# A minibinder on the helices of a DUF6664 protein

The binder covers a largely hydrophobic helix at the C-terminal end of a DUF6664 domain-containing protein from Eubacteriales, together with a neighboring polar patch.

Target sequence: MAKDLSFSTFLDEYDTDFFDYLSKTSTACHSETRYKELTEKIKTLYEQYPNVRKVLDVDRPCELSAEECTALSEVLKCKNEIANLELKEVYFKGCIDCVSYLKKLSIL

Starting binder, 74 residues: NPPSTPYAKAKVAAFEEMLEAVQELKEKGLDDLVQGLGSGAHLLSIYVLEYAGLSEEDREKVESIRDQAFELIQ

Structure prediction before any mutation:
Amino acid sequence: MAKDLSFSTFLDEYDTDFFDYLSKTSTACHSETRYKELTEKIKTLYEQYPNVRKVLDVDRPCELSAEECTALSEVLKCKNEIANLELKEVYFKGCIDCVSYLKKLSIL
Amino acid sequence: NPPSTPYAKAKVAAFEEMLEAVQELKEKGLDDLVQGLGSGAHLLSIYVLEYAGLSEEDREKVESIRDQAFELIQ
């Protein structure tokens, strides 16, 4: 049933879950030095401040000291920057997909 | 002058293809497509210049693409 309603495009009739396509596209930045720096910084902060990880990833409420609140803010900044890197990769892929579509339409 | 990373090489090749496409769209008078794809090439080239491990040769190529895309969307 769902396969019969798959999105059919100029991508050679590729039958792909849209979220799977976006997820694979966004991971292109994972080889970049900046992505690795950000994930290592988060890992280091979680090791030093385990309660920060519990609040953010395990969703377990706990009291945080001022120092731990500062660490929480830093983790959130890193996660936001990672999300921005991934969004730029998706936008880039959309531009390249557009070129491919225009070629299939013989506009290019 | 270290060589470009595989990621950077792939982006440079994609930018060359994007710029060629924008130039052709402009020659064909498809101005709305020039604005969209050309703006994308311009913005993404700025991003790549900040974050990709580019050789000096490839950096110069991306800088040229950035400038050409900017001119095409004027």
């Amino acid at each position: 049933m769902a396969k019969d309603l798959s999105f059919s495009t100029f991508l050679d009739e590729y039958d792909t879950d849209f979220f799977d396509y976006l997820s694979k596209t966004s991971t292109a930045c994972h080889s970049e030095t900046r992505y690795k720096e950000l994930t290592e910084k988060i890992k280091t902060l979680y090791e030093q401040y385990p309660n920060v990880r519990k609040v953010l990833d395990v969703d377990r409420p706990c009291e945080l000291s001022a120092e731990e609140c500062t660490a929480l803010s830093e983790v959130l900044k890193c996660k936001n920057e990672i999300a921005n890197l991934e969004l730029k990769e998706v936008y880039f892929k959309g531009c390249i997909d557009c070129v491919s579509y225009l070629k299939k339409l013989s506009i290019l | 002058n270290p060589p470009s990373t595989p990621y950077a090489k792939a982006k440079v090749a994609a930018f060359e293809e994007m710029l060629e496409a924008v130039q052709e769209l402009k020659e064909k008078g498809l101005d709305d497509l020039v604005q969209g794809l050309g703006s994308g090439a311009h913005l993404l080239s700025i991003y790549v210049l900040e974050y990709a491990g580019l050789s000096e040769e490839d950096r110069e190529k991306v800088e040229s693409i950035r400038d050409q895309a900017f001119e095409l969307i004027q």

All structures and binding effects here are computed, and none has been measured. Each variant is compared with the working design, the best so far, and swaps always refer to binder residues.

## Helix 1 along the target

The first variant, L25V, shortens a leucine that rests against target L102 and L108. It ranks lower. No reliable pose emerges, but valine may be too short to reach those leucines.

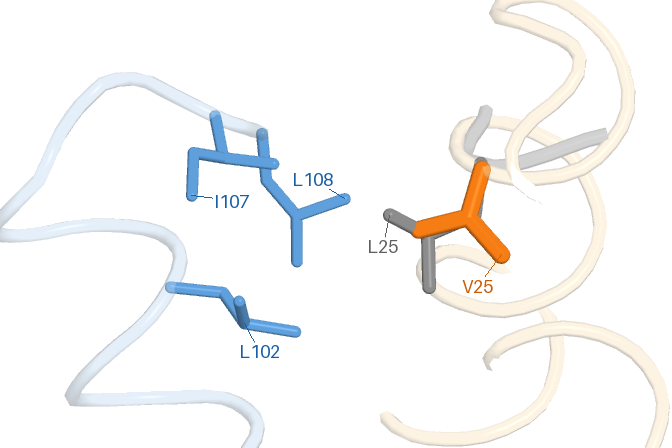
L25V near target L102, I107 and L108, with the old side chain gray, the new one orange and target residues blue. Throughout, dashed lines are the polar contacts of just the one model drawn; only those that persist from model to model count as bonds in the text.

E17L/A52H replaces a glutamate that touches target V99 and forms a salt bridge with K103, plus a loop alanine that grazes target E32. The pair is predicted to destabilize the complex. Its pose is uncertain, and neither swap can be singled out.

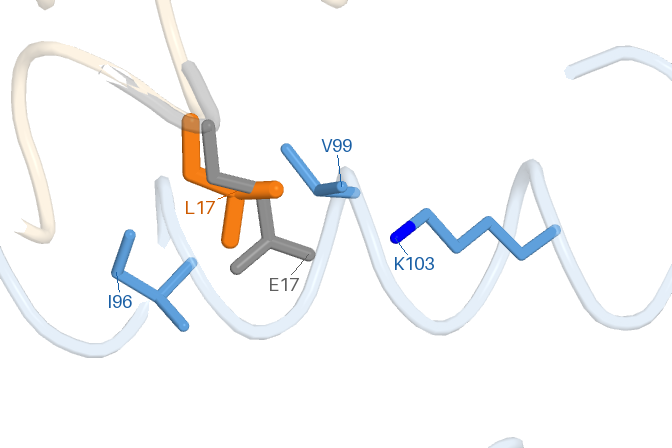
E17L beside target I96, V99 and K103.

L25K puts lysine in place of the leucine against target L102 and L108. This variant ranks far lower and has no dependable pose. A charge among hydrophobic side chains is probably costly.

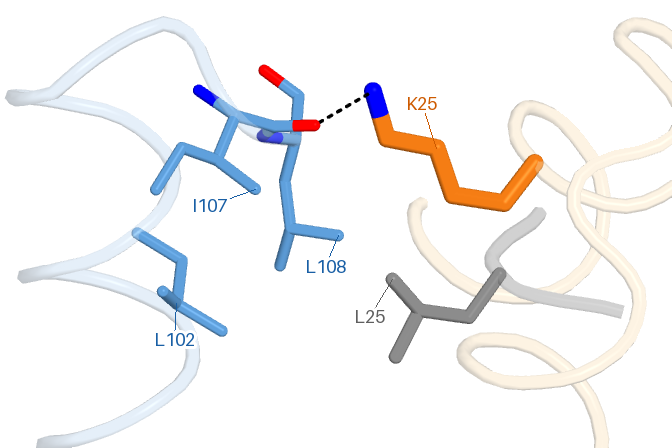
L25K near target L102, I107 and L108.

Y7G/K11L changes two partners of target E89. Binder Y7 hydrogen-bonds to it and touches target A28 and E32, while K11 forms a salt bridge with it and meets target F92. The predicted destabilization is large. The pose is unresolved, but neither new side chain could keep those bonds to E89.

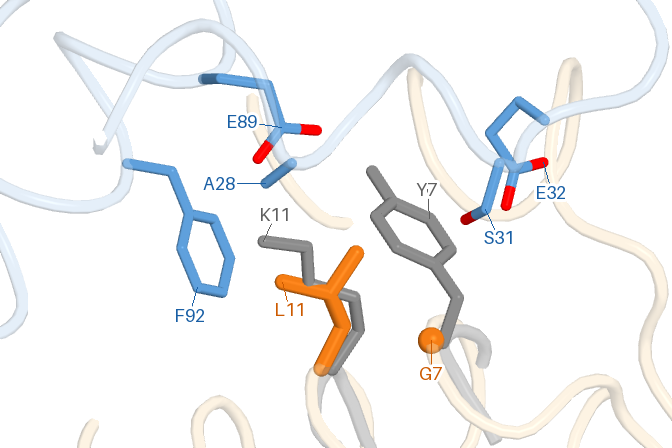
Y7G/K11L laid onto the earlier design's pose, by target A28, E32, E89 and F92.

A14G/E24K alters an alanine lying against target F92 and I96 and a glutamate against target L108. It ranks far higher and becomes the working design. Both new residues only brush those partners, and binder K28 trades a backbone hydrogen bond with target I107 for packing. Removing the methyl may ease crowding, or the charge reversal may help, but the contacts do not explain the gain.

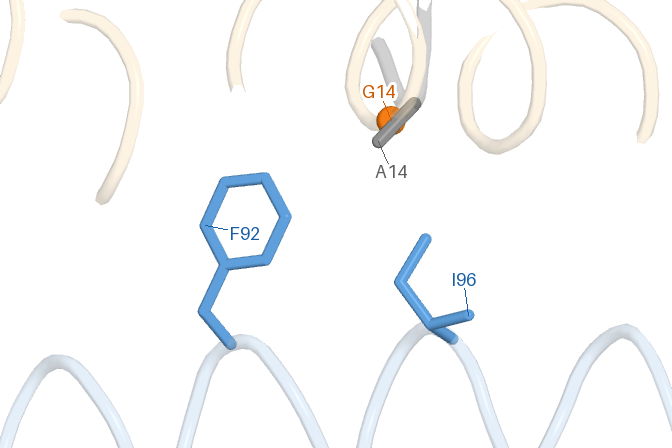
A14G facing target F92 and I96.

## Helix 2 and the following loop

L37F enlarges a leucine that contacts target C95 and V99. The ranking is about the same, so leucine stays. Phenylalanine reaches target C98, V99 and L102, while binder M18 loses target F92 and binder L25 loses L102. The gains and losses may cancel.

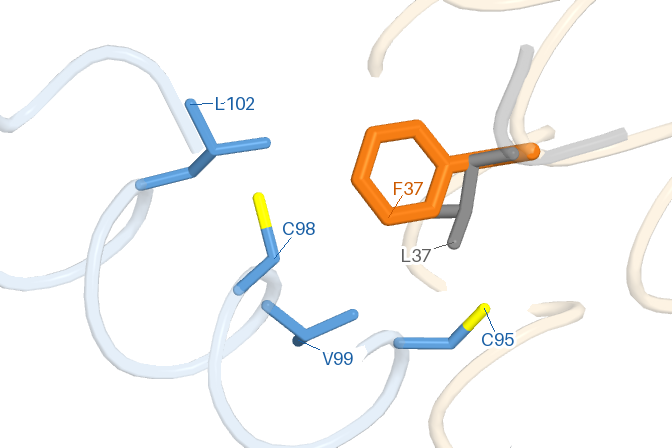
L37F among target C95, C98, V99 and L102.

G53D adds a side chain to a loop glycine whose backbone hydrogen-bonds to target E32. The swap is predicted to stabilize the complex and is carried forward. Aspartate keeps that bond, leans on E32, and hydrogen-bonds to the backbone and side chain of target T33. These bonds apparently outweigh repulsion from the negative E32.

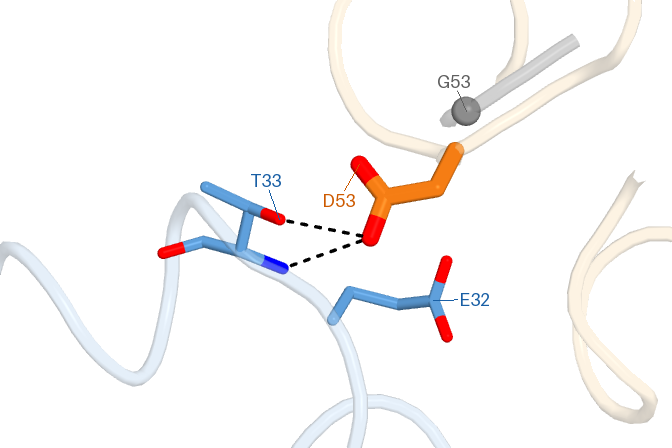
G53D beside target E32 and T33.

L44Q introduces an amide where leucine meets target Y91 and F92. It ranks higher and joins the working design. Glutamine still touches both rings and adds a hydrogen bond to the F92 backbone, while binder Y51 gains one to target E89. The new bonds seem to repay the contacts lost between binder T5 and target E32, and between binder L37 and target V99.

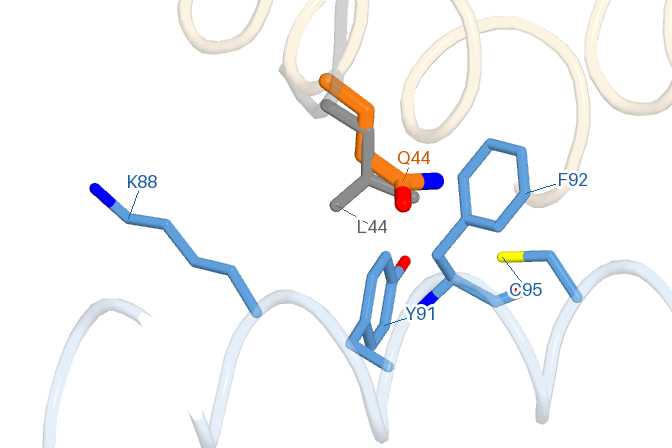
L44Q with target K88, Y91, F92 and C95.

## The hydrophobic center and polar edge

G14F places a ring where glycine scarcely reaches target F92 and I96. The variant ranks far lower. Phenylalanine contacts target F92, C95 and I96, but binder E17, L25 and L37 lose target V99, L102 and C95, respectively. Despite some new contacts elsewhere, its bulk probably disturbs how the helices sit together.

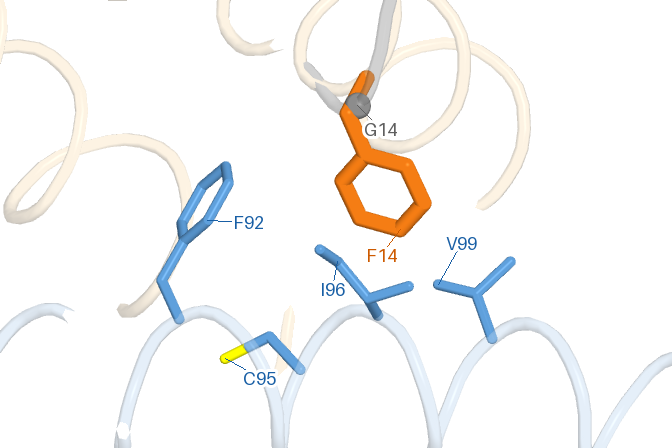
G14F facing target F92, C95, I96 and V99.

E17I replaces the glutamate that touches target V99 and pairs with K103. Predicted stability is essentially unchanged, and E17 stays. Isoleucine lies against target I96 and V99, so hydrophobic contact may compensate for the missing salt bridge.

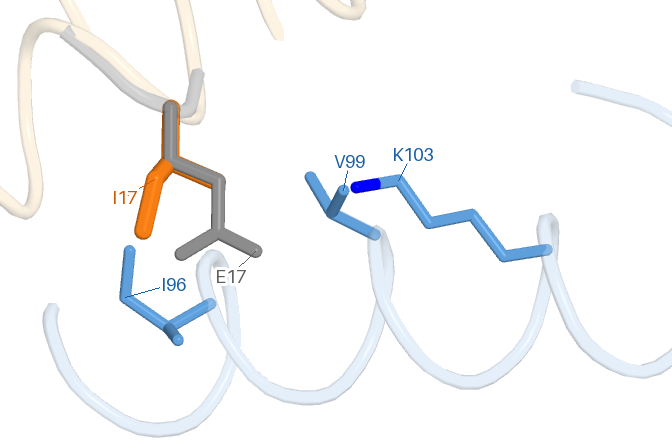
E17I beside target I96, V99 and K103.

D53S shortens the loop residue bonded to target E32 and T33. It is predicted to destabilize the complex greatly. Serine makes only glancing contact with E32, and the hydrogen bonds disappear. Removing a like charge evidently does not make up for losing this anchor.

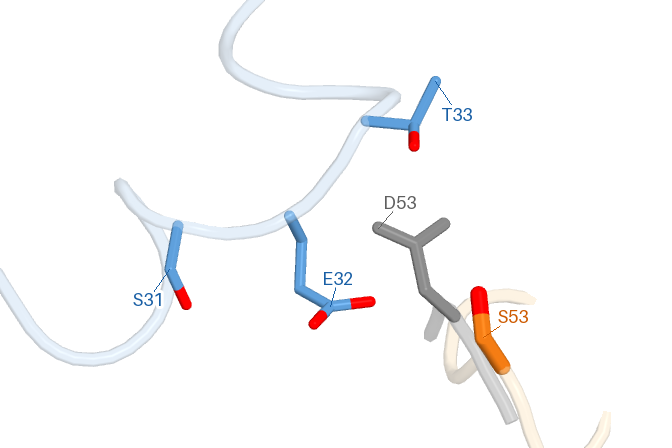
D53S near target S31, E32 and T33.

Y7K/S39E changes the tyrosine contacting target A28, E32 and E89, along with a helix 2 serine that has no consistent partner. The pair ranks far lower. Lysine merely skims target T27, A28 and S31, E39 finds no stable contact, and the hydrogen bond from binder Q44 moves to the backbone of target K88. Losing tyrosine is the likelier cause, though the swaps are not separated.

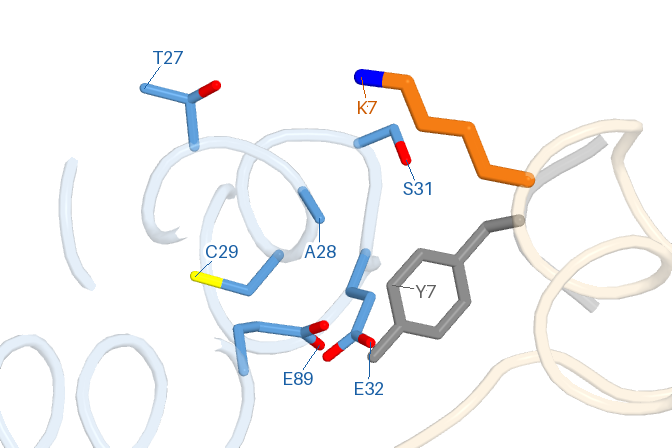
Y7K near target T27, A28, S31, E32 and E89.

E17Y/L37I replaces the glutamate at target V99 and K103 and the leucine at target C95. This combination ranks lower. Tyrosine touches target I96, V99 and K103 and hydrogen-bonds to S100, while isoleucine meets target C98 and V99. Binder L33 also takes over from L25 at target L102. The added contacts may not offset this rearrangement and the lost salt bridge.

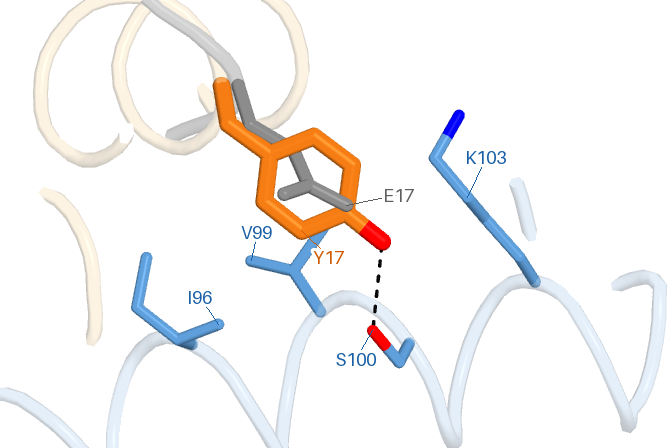
E17Y beside target I96, V99, S100 and K103.

## Around target F92 and E32

F15A removes a ring that rests on target F92. The swap is predicted to destabilize the complex. Alanine has no lasting target contact, binder K11 and M18 also lose F92, and binder Q44 loses target Y91. The ring probably helps organize its neighbors.

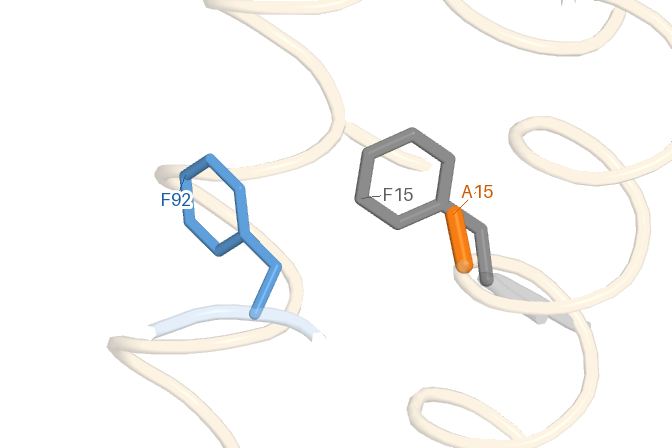
F15A opposite target F92.

F15Y adds a hydroxyl to the same ring against target F92. It ranks lower. Tyrosine keeps the contact, but binder M18 loses F92 and Q44 loses its bond to the F92 backbone. The site appears sensitive even to one added polar group.

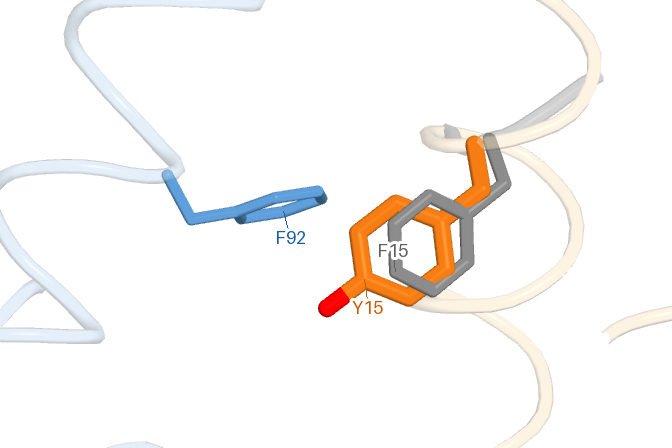
F15Y opposite target F92.

G14D/Q44V changes the glycine close to target F92 and I96, and the glutamine that touches target Y91 and bonds to F92. Together they are predicted to destabilize the complex. Aspartate presses against F92 and I96, while valine meets both rings without a hydrogen bond, and binder Y51 loses its bond to target E89. Either a charge in hydrophobic surroundings or the missing bonds could be responsible.

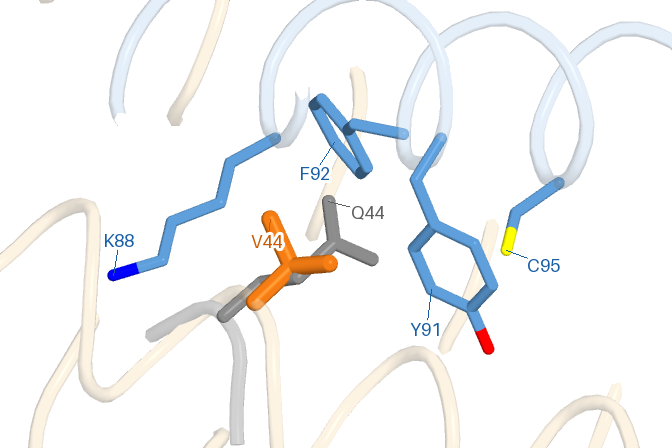
Q44V with target K88, Y91, F92 and C95.

Y7M/D53L replaces the tyrosine at target A28, E32 and E89 and the aspartate at target E32 and T33. The variant ranks far lower. Methionine retains only A28, leucine retains only E32, and binder Y51 loses target L85 and E89. Hydrophobic side chains probably cannot substitute for the hydrogen bonds at this polar patch.

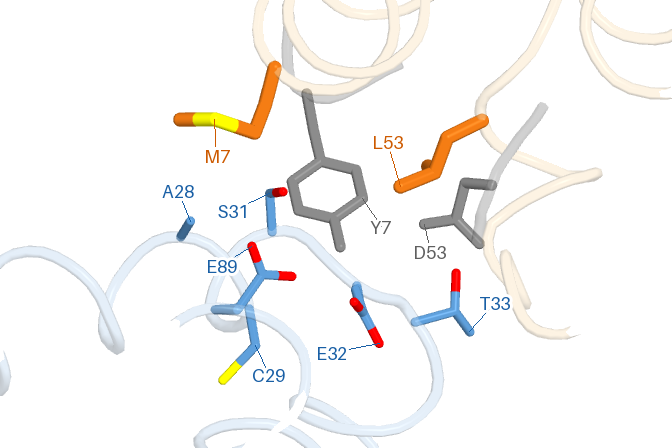
Y7M/D53L near target A28, E32, T33 and E89.

## The whole interface

The best design carries A14G/E24K/L44Q/G53D and ranks far higher than the start, with a confidently predicted interface.

Final sequence: NPPSTPYAKAKVAGFEEMLEAVQKLKEKGLDDLVQGLGSGAHLQSIYVLEYADLSEEDREKVESIRDQAFELIQ

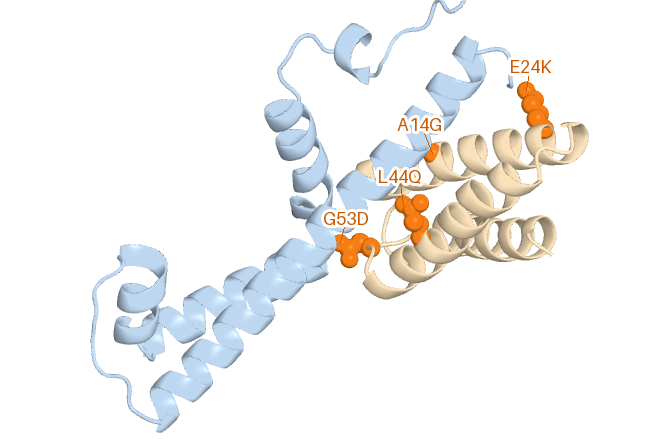
The final complex, with the target pale blue, the binder pale orange and side chains that differ from the start as orange spheres.

Along the target's hydrophobic helix, the predictions favor phenylalanine at binder position 15 against target F92, and leucine at 25 against target L102. Glutamine suits position 44, where it combines ring contact with a backbone hydrogen bond. They also favor a small residue at 14, although glycine's gain is seen only together with K24. Positions 17 and 37 are more tolerant, accepting isoleucine and phenylalanine, respectively, without improvement.

At the polar patch, the predictions favor aspartate at binder position 53, bonded to target T33. Paired swaps also support keeping binder Y7 and K11 as partners for target E89. The changes to avoid are bulk and probably charge at 14, a shorter or charged side chain at 25, trimming or hydroxylating the ring at 15, and giving up the hydrogen bonds around target E32, T33 and E89.